A histidine, the residue that carries the phosphoryl group in plant phosphorelay signalling, lies at the edge of this binding site on a histidine-containing phosphotransfer protein from Mesangiospermae. The binder is a helical minibinder of 73 residues. All structures here are computed, and every effect on binding is inferred from them rather than measured.

Target sequence: MEIVAKLQKQFMDFISALYREFLQLQNLQDESNPDFVREVVSLFFVDSENLINNLTAALQQQVVDFKQVDSHVHQFKGSSSSIGAQRVKNACVAFKTFCEGKNIEGCVQCLQQVKHEYFLVKNKLETLMMLEKQILAAGGRIPDLS

Starting binder sequence: GLDLDALGEDMSDEEFEEFMDELDAYDFDEEDFEDEDERRAARYLQIAQLMHRRGISKRMLRRVLKQIYRKIQ

Predicted starting complex, target first:
């Protein structure tokens, strides 16, 4: 069907605009585990939003515990890397530098950048999941990413 | 460090918990890796870290770890 081919092309174009690292996640999905990508992406959203909340609270303390902040940022860096959210990961690297220097103002600014990049990639990932659903609903299959 | 060869074997529950404890404590810093194969392996293992942190079952994690082992060989 022409509509399936159009949706598949949109899916491929969108996924090719993501970092190569997201393809690693796709490579773990198969017929025995068909919801793997969606499940891991959902875990990333929950984990990330918990981290954003924890970082916000930690930076609002009268005395900032930079070890706690660094731990949260390090976790966020790792989870972002795991799903190919490169811009979030890069913002976390900058954040860790300000945390090491105990620069509260820099940490607050970096948190805003991390949030900005996170919600941008969240929107992209939600769009990708919606395209997958539309392909399946139209009777198509998800394209092989090889 | 992490014993990646253990991923290719059927780990006992105790061995699995020990591996996951080591994995959770492992500091994956891409700047420490010199080649792309190591960075690729690190990203795969970071997926397992995320899954374990979010409470994914042992059975599912064991399956995913075996898939990861095959991909990083």
């Amino acid at each position: 069907m022409e509509i399936v081919a159009k949706l598949q092309k949109q899916f491929m174009d969108f996924i090719s605009a993501l970092y190569r690292e997201f393809l690693q996640l796709q490579n773990l999905q198969d017929e025995s585990n068909p919801d793997f990508v969606r499940e891991v992406v959902s875990l990333f959203f929950v984990d990330s939003e918990n981290l954003i909340n924890n970082l916000t609270a930690a930076l609002q303390q009268q005395v900032v515990d930079f070890k706690q902040v660094d731990s949260h940022v390090h976790q966020f860096k790792g989870s972002s890397s795991s799903i190919g959210a490169q811009r979030v990961k890069n913002a976390c690297v900058a954040f860790k530098t300000f945390c090491e220097g105990k620069n509260i103002e820099g940490c607050v600014q970096c948190l805003q950048q991390v949030k900005h990049e996170y919600f941008l990639v969240k929107n992209k990932l939600e769009t990708l999941m919606m395209l997958e659903k539309q392909i399946l609903a139209a009777g198509g299959r998800i394209p092989d990413l090889s | 460090g992490l014993d990646l060869d253990a991923l290719g074997e059927d780990m006992s529950d105790e061995e699995f918990e020990e591996f996951m404890d080591e994995l959770d404590a492992y500091d994956f810093d891409e700047e420490d890796f010199e080649d792309e194969d190591e960075r690729r392996a690190a990203r795969y293992l970071q997926i397992a870290q995320l899954m374990h942190r979010r409470g994914i079952s042992k059975r599912m994690l064991r399956r995913v770890l075996k898939q990861i082992y095959r991909k990083i060989q």

The histidine, target H74, hydrogen-bonds to binder D27. Binder helix 3 lays I47, L50 and M51 across target L25, F36, V40, L43 and F44, while helix 4 meets target N27, L28 and F36. Each mutant is made from the parent sequence, the best binder up to that point.

On a first look, R43P+Y44F+R54I seems to hurt predicted binding severely. No reliable complex emerges. In the parent sequence, binder R43 hydrogen-bonds to target Q24, binder Y44 rests on target Q24 and L28, and binder R54 pairs with target D47. A helix-breaking proline and a lost salt bridge are both plausible causes.

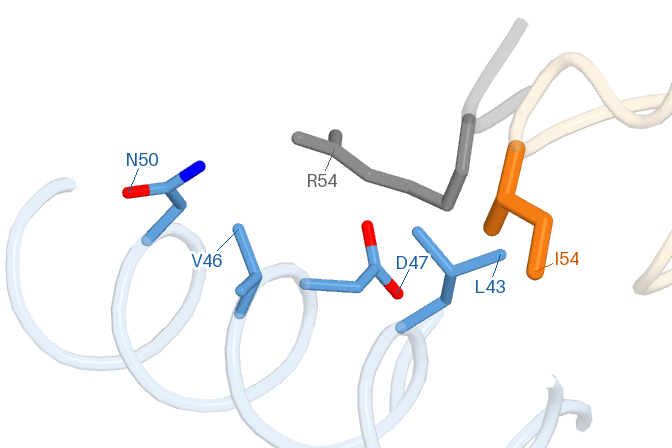
Binder edit R54I near target L43, V46, D47 and N50, with the old side chain gray, the new one orange and target residues blue. In every panel, a dashed line is a polar contact in that particular model; the text counts only contacts that most of the models share.

The modelled interface after D35S+I47V is plausibly more stable. The contacts do not explain why: binder position 35 has no lasting partner either way, and the shorter valine here gives up the isoleucine's contacts with target L25, V40 and S82. Both edits enter the parent sequence.

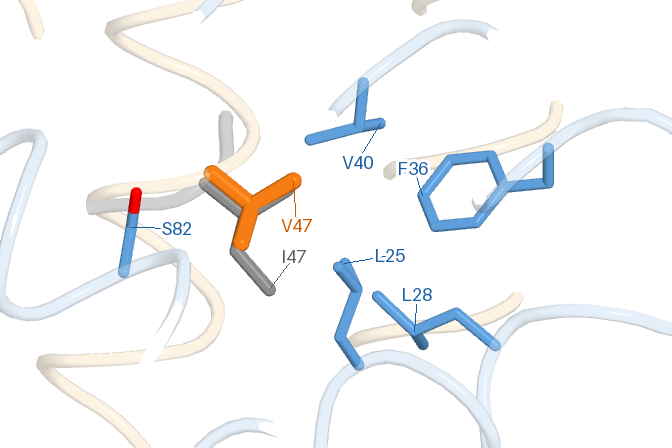
Binder edit I47V among target L25, L28, F36, V40 and S82.

R54N+V64L is predicted to leave the binder holding the target far less tightly. Binder R54 has no steady partner in the current parent sequence, but the asparagine grazes target G78, S81 and S82, a different patch, suggesting a shifted pose. At binder position 64, packing against target F36 gives way to glancing contacts.

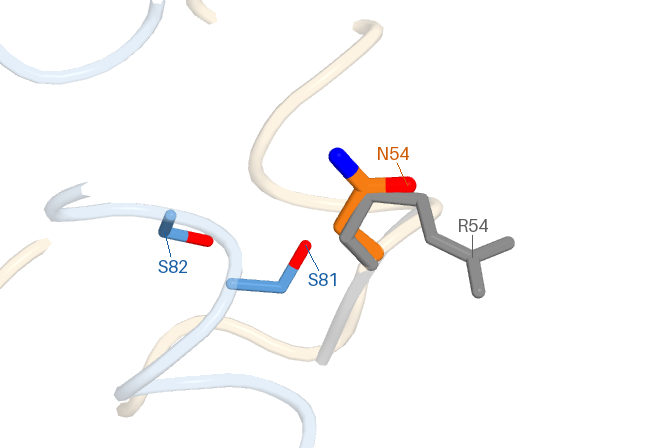
Binder edit R54N near target S81 and S82, with the old binder laid onto the new pose.

A6I+E22A+I56R seems to help predicted binding. Binder R56 forms a salt bridge with target E39 and lies against target L43, where the isoleucine had ceased to make steady contact. Binder E30 and Q46 also gain hydrogen bonds to target S81. The arginine is the likeliest contributor, since the other edited positions stay unengaged, but it is not tested alone. All three edits are kept.

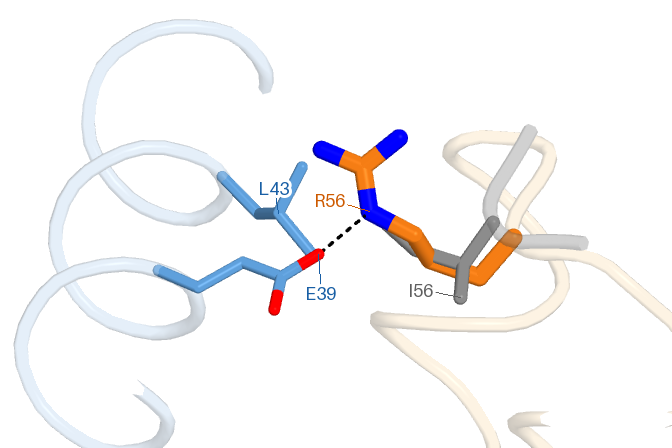
Binder edit I56R beside target E39 and L43.

After Y44F+Q46R+R54F, the computed interface is plausibly less stable. Binder F44 preserves the tyrosine's packing, and binder position 46 moves its hydrogen bond from target S81 to H74. Binder F54 covers target L43, V46 and D47 but cannot pair with the aspartate's charge, a loss that may outweigh new salt bridges to target K77.

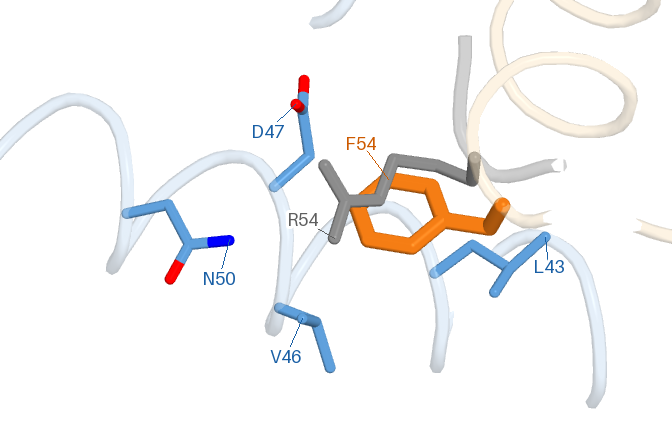
Binder edit R54F near target L43, V46, D47 and N50.

R43Y+R54F+R63H probably leaves the binder much more weakly bound, going by the prediction. The mutant has no dependable placement, so its contacts cannot be read. It removes the arginines that bond to target Q24 and D47, whereas binder R63 only brushes target S32.

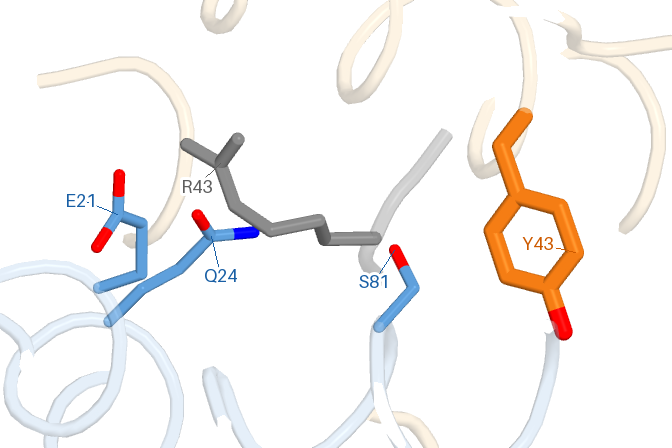
Binder edit R43Y near target E21, Q24 and S81, with the mutant laid onto the earlier design's pose.

R40Y+R53H appears to hurt predicted binding badly. Binder Y40 still leans on target Q24. Binder H53 hydrogen-bonds to target Q75, but the arginine's salt bridge with target D47 is gone. A short, mostly neutral histidine is presumably a poor partner for that carboxylate.

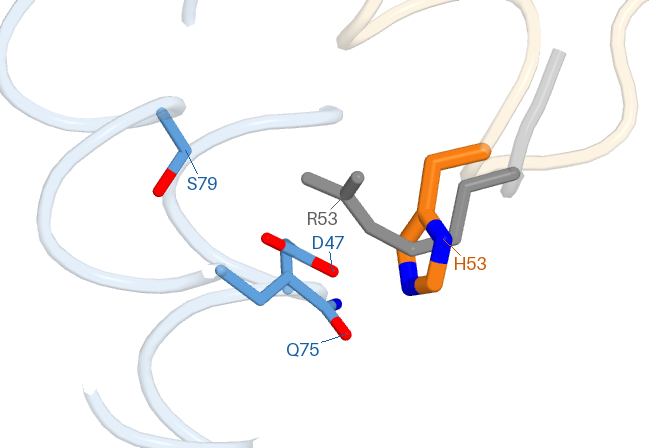
Binder edit R53H near target D47, Q75 and S79.

The predicted interface after E30R+R53T+I68Y is plausibly far less stable. With no trustworthy pose, only the old contacts offer clues. The edits put a positive charge where binder E30 pairs with target K89, remove a salt bridge to target D47, and enlarge the side chain resting on target L28.

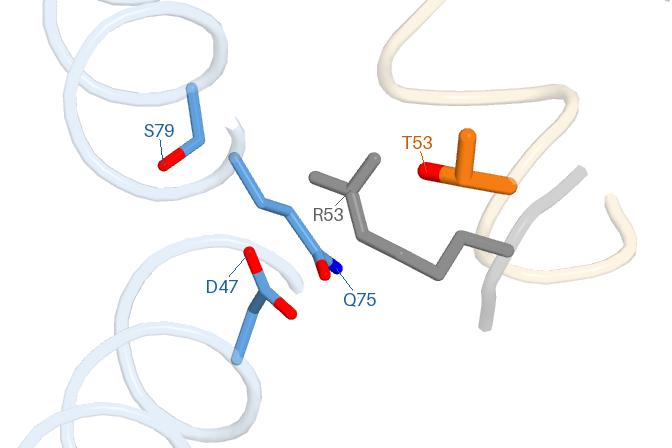
Binder edit R53T near target D47, Q75 and S79.

M60E+R63H probably leaves the binder gripping the target more tightly in the model. Binder H63 hydrogen-bonds to the target loop residues D30 and S32, where the arginine merely skims the serine. Binder E60 trades the methionine's faint contacts for a negative charge close to target E39, which looks unfavorable, so the histidine may account for the gain. Both edits are carried forward.

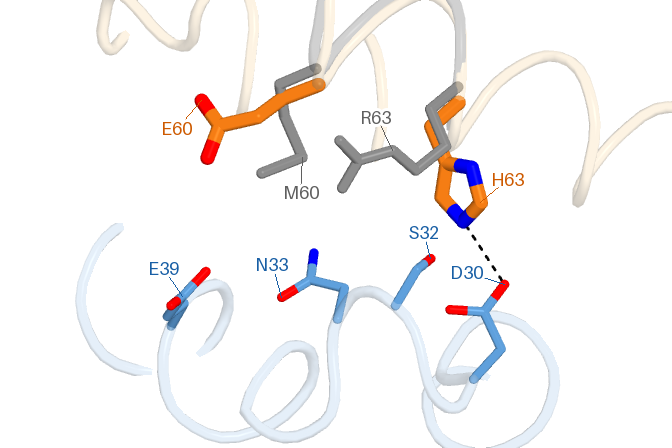
Binder edits R63H and M60E near target D30, S32, N33 and E39.

Y44D+L50I seems to damage predicted binding heavily. The mutant finds no convincing pose. In the parent sequence, binder Y44 covers target Q24 and L28 and hydrogen-bonds to target N27, while binder L50 nestles against target L43, F44 and D47. Aspartate cannot replace a ring's nonpolar surface, and β-branched isoleucine may fit less well than leucine.

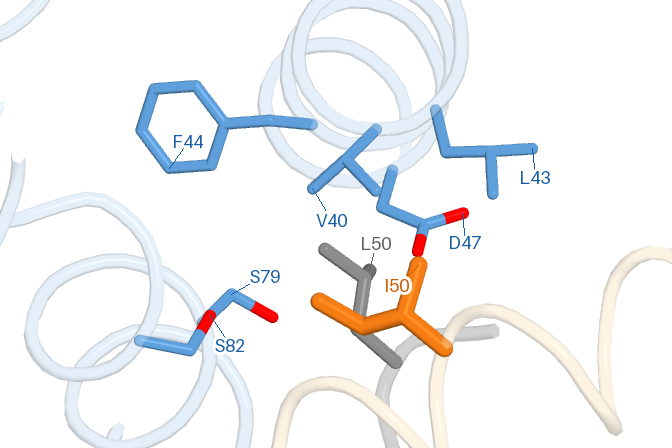
Binder edit L50I among target V40, L43, F44 and D47.

With R40Y+Y44E+Q67W, the modelled interface is plausibly much less stable. Again the placement is too uncertain to interpret. As in the previous mutant, an acid replaces the ring lying on target L28. Bulky aromatics also arrive at binder position 40, beside target Q24, and position 67, which scarcely reaches target N27, L28 and D30.

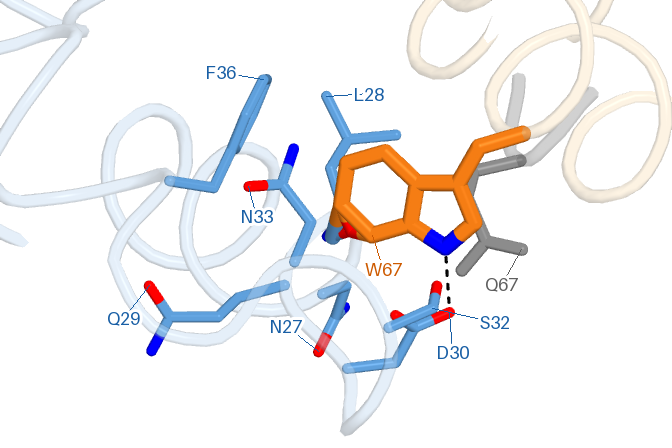
Binder edit Q67W near target N27, L28, D30 and F36.

Q46Y+R56I is expected to leave the binder attached about as tightly. Binder Y46 lies on target G78 and S81 without the glutamine's hydrogen bond, and binder I56 touches target E39 and L43 without the arginine's salt bridge. New salt bridges from binder D29 and E31 to target K77 may compensate. The parent sequence is unchanged.

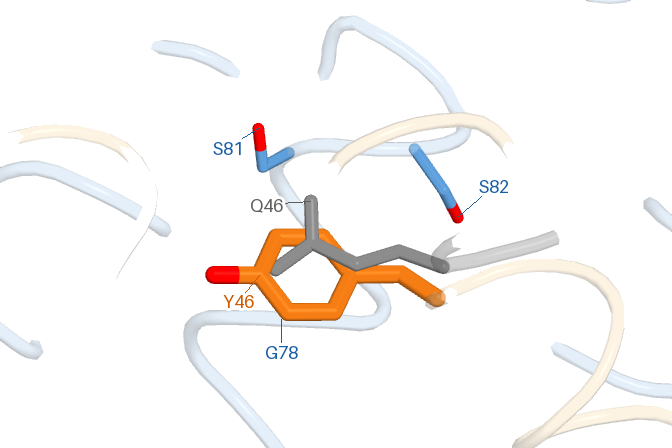
Binder edit Q46Y beside target G78, S81 and S82.

R43H+V47L seems to hurt predicted binding. Binder H43 hydrogen-bonds to target E21 and S81 instead of Q24. Binder V47, by now seated against target L25, V40 and S82, becomes a leucine that reaches target F36 and leaves S82. Binder L50 also loses target L43, so helix 3 may sit differently.

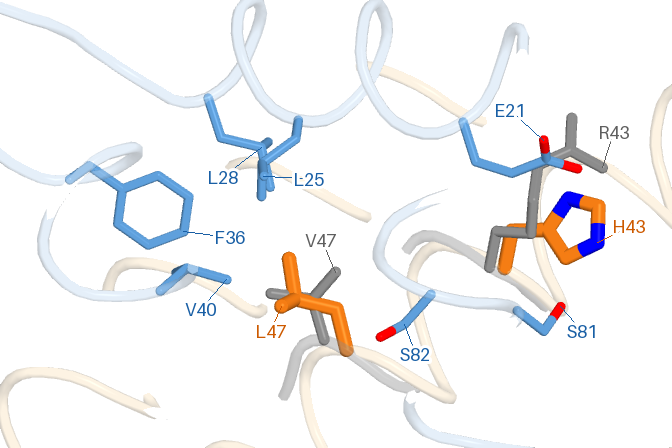
Binder edits V47L and R43H near target E21, L25, F36, V40 and S81.

The computed interface after R43Y+K71L is plausibly less stable. Both new side chains touch more of the target: binder Y43 spreads over target E21, Q24, L25 and S82, and binder L71 adds target L28. Although the tyrosine bonds to the backbone of target E21, the arginine's hydrogen bond to target Q24 disappears, as do those from binder E30 and Q46 to target S81. Extra packing apparently does not repay these losses.

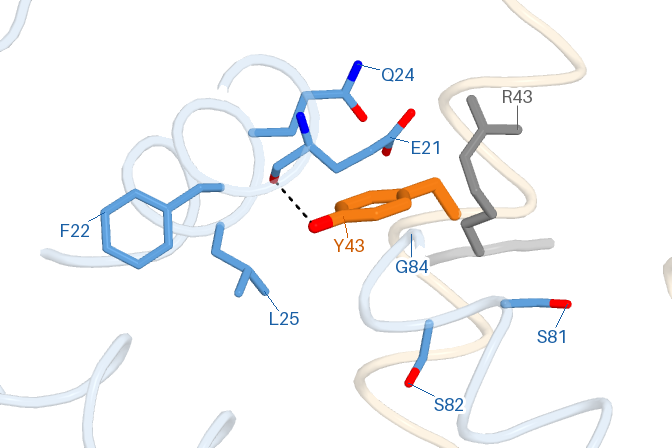
Binder edit R43Y among target E21, Q24, L25, S81 and S82.

E30D+R53T+H63M is predicted to leave the binder far more loosely bound. Binder D30 keeps its charge but loses target S81 and K89, probably for lack of reach. Binder T53 hardly meets target D47 and Q75, and binder M63 lacks the hydrogen bonds to target D30 and S32. These losses cannot be weighed separately.

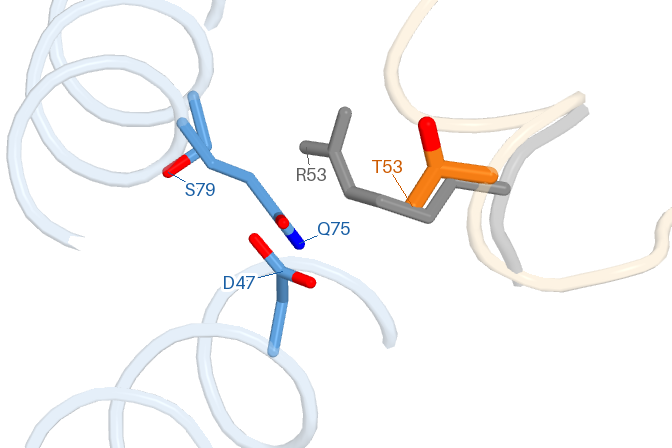
Binder edit R53T beside target D47, Q75 and S79.

E60D+V64I appears to weaken predicted binding. Binder D60 no longer sits close to the like charge of target E39, and binder I64 rests on target F36 as the valine does. Apart from a lost hydrogen bond between binder E30 and target S81, the contacts offer little explanation.

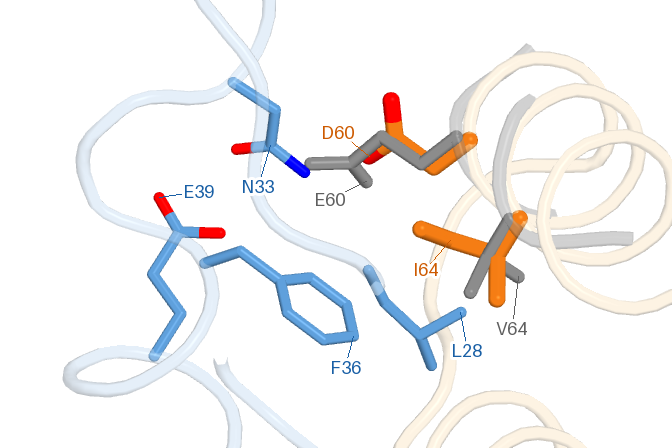
Binder edits V64I and E60D near target L28, N33, F36 and E39.

After R53E+R56K, the modelled interface is plausibly far less stable. Binder K56 preserves the arginine's contacts with target E39 and L43. Binder E53 still touches target Q75 but loses the salt bridge to target D47, and hydrogen bonds to target H74 and S81 vanish elsewhere. The charge reversal is the likelier cause.

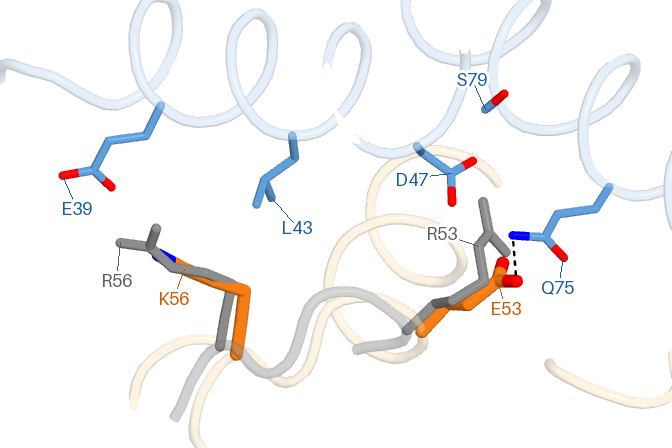
Binder edits R56K and R53E near target E39, L43, D47 and Q75.

The best design carries A6I+E22A+D35S+I47V+I56R+M60E+R63H. Its interface is confidently modelled, and it is predicted to bind far better than the starting design.

Final binder sequence: GLDLDILGEDMSDEEFEEFMDALDAYDFDEEDFESEDERRAARYLQVAQLMHRRGRSKRELRHVLKQIYRKIQ

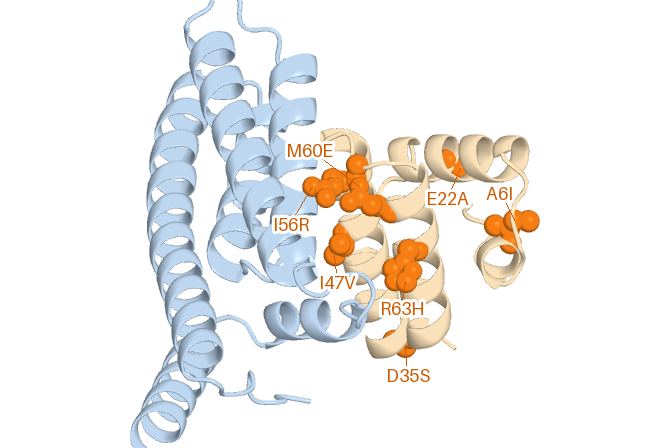
The final complex, with the target pale blue, the binder pale orange and side chains that differ from the start as orange spheres.

The predictions favor a nonpolar core of moderate bulk. Binder V47, L50 and M51 cover target L25, F36, V40, L43 and F44, binder V64 adds packing on target F36, and binder I68 and an aromatic ring at position 44 lie against target L28.

Around that core, they favor matched polar partners: binder R53 and R54 for target D47, binder R43 for target Q24, binder E30 for target S81 and K89, and binder H63 for target D30 and S32. Binder D27 bonds to target H74. Binder Q46 and R56 suit target S81 and E39 respectively, though a joint change to tyrosine and isoleucine is tolerated.

The predictions argue against replacing binder R43, R53 or R54, putting an acid at binder position 44, or shortening or reversing the charge of binder E30. Every mutant with such an edit fares worse than its parent sequence, but because edits always come in combination, each single-position preference remains an inference.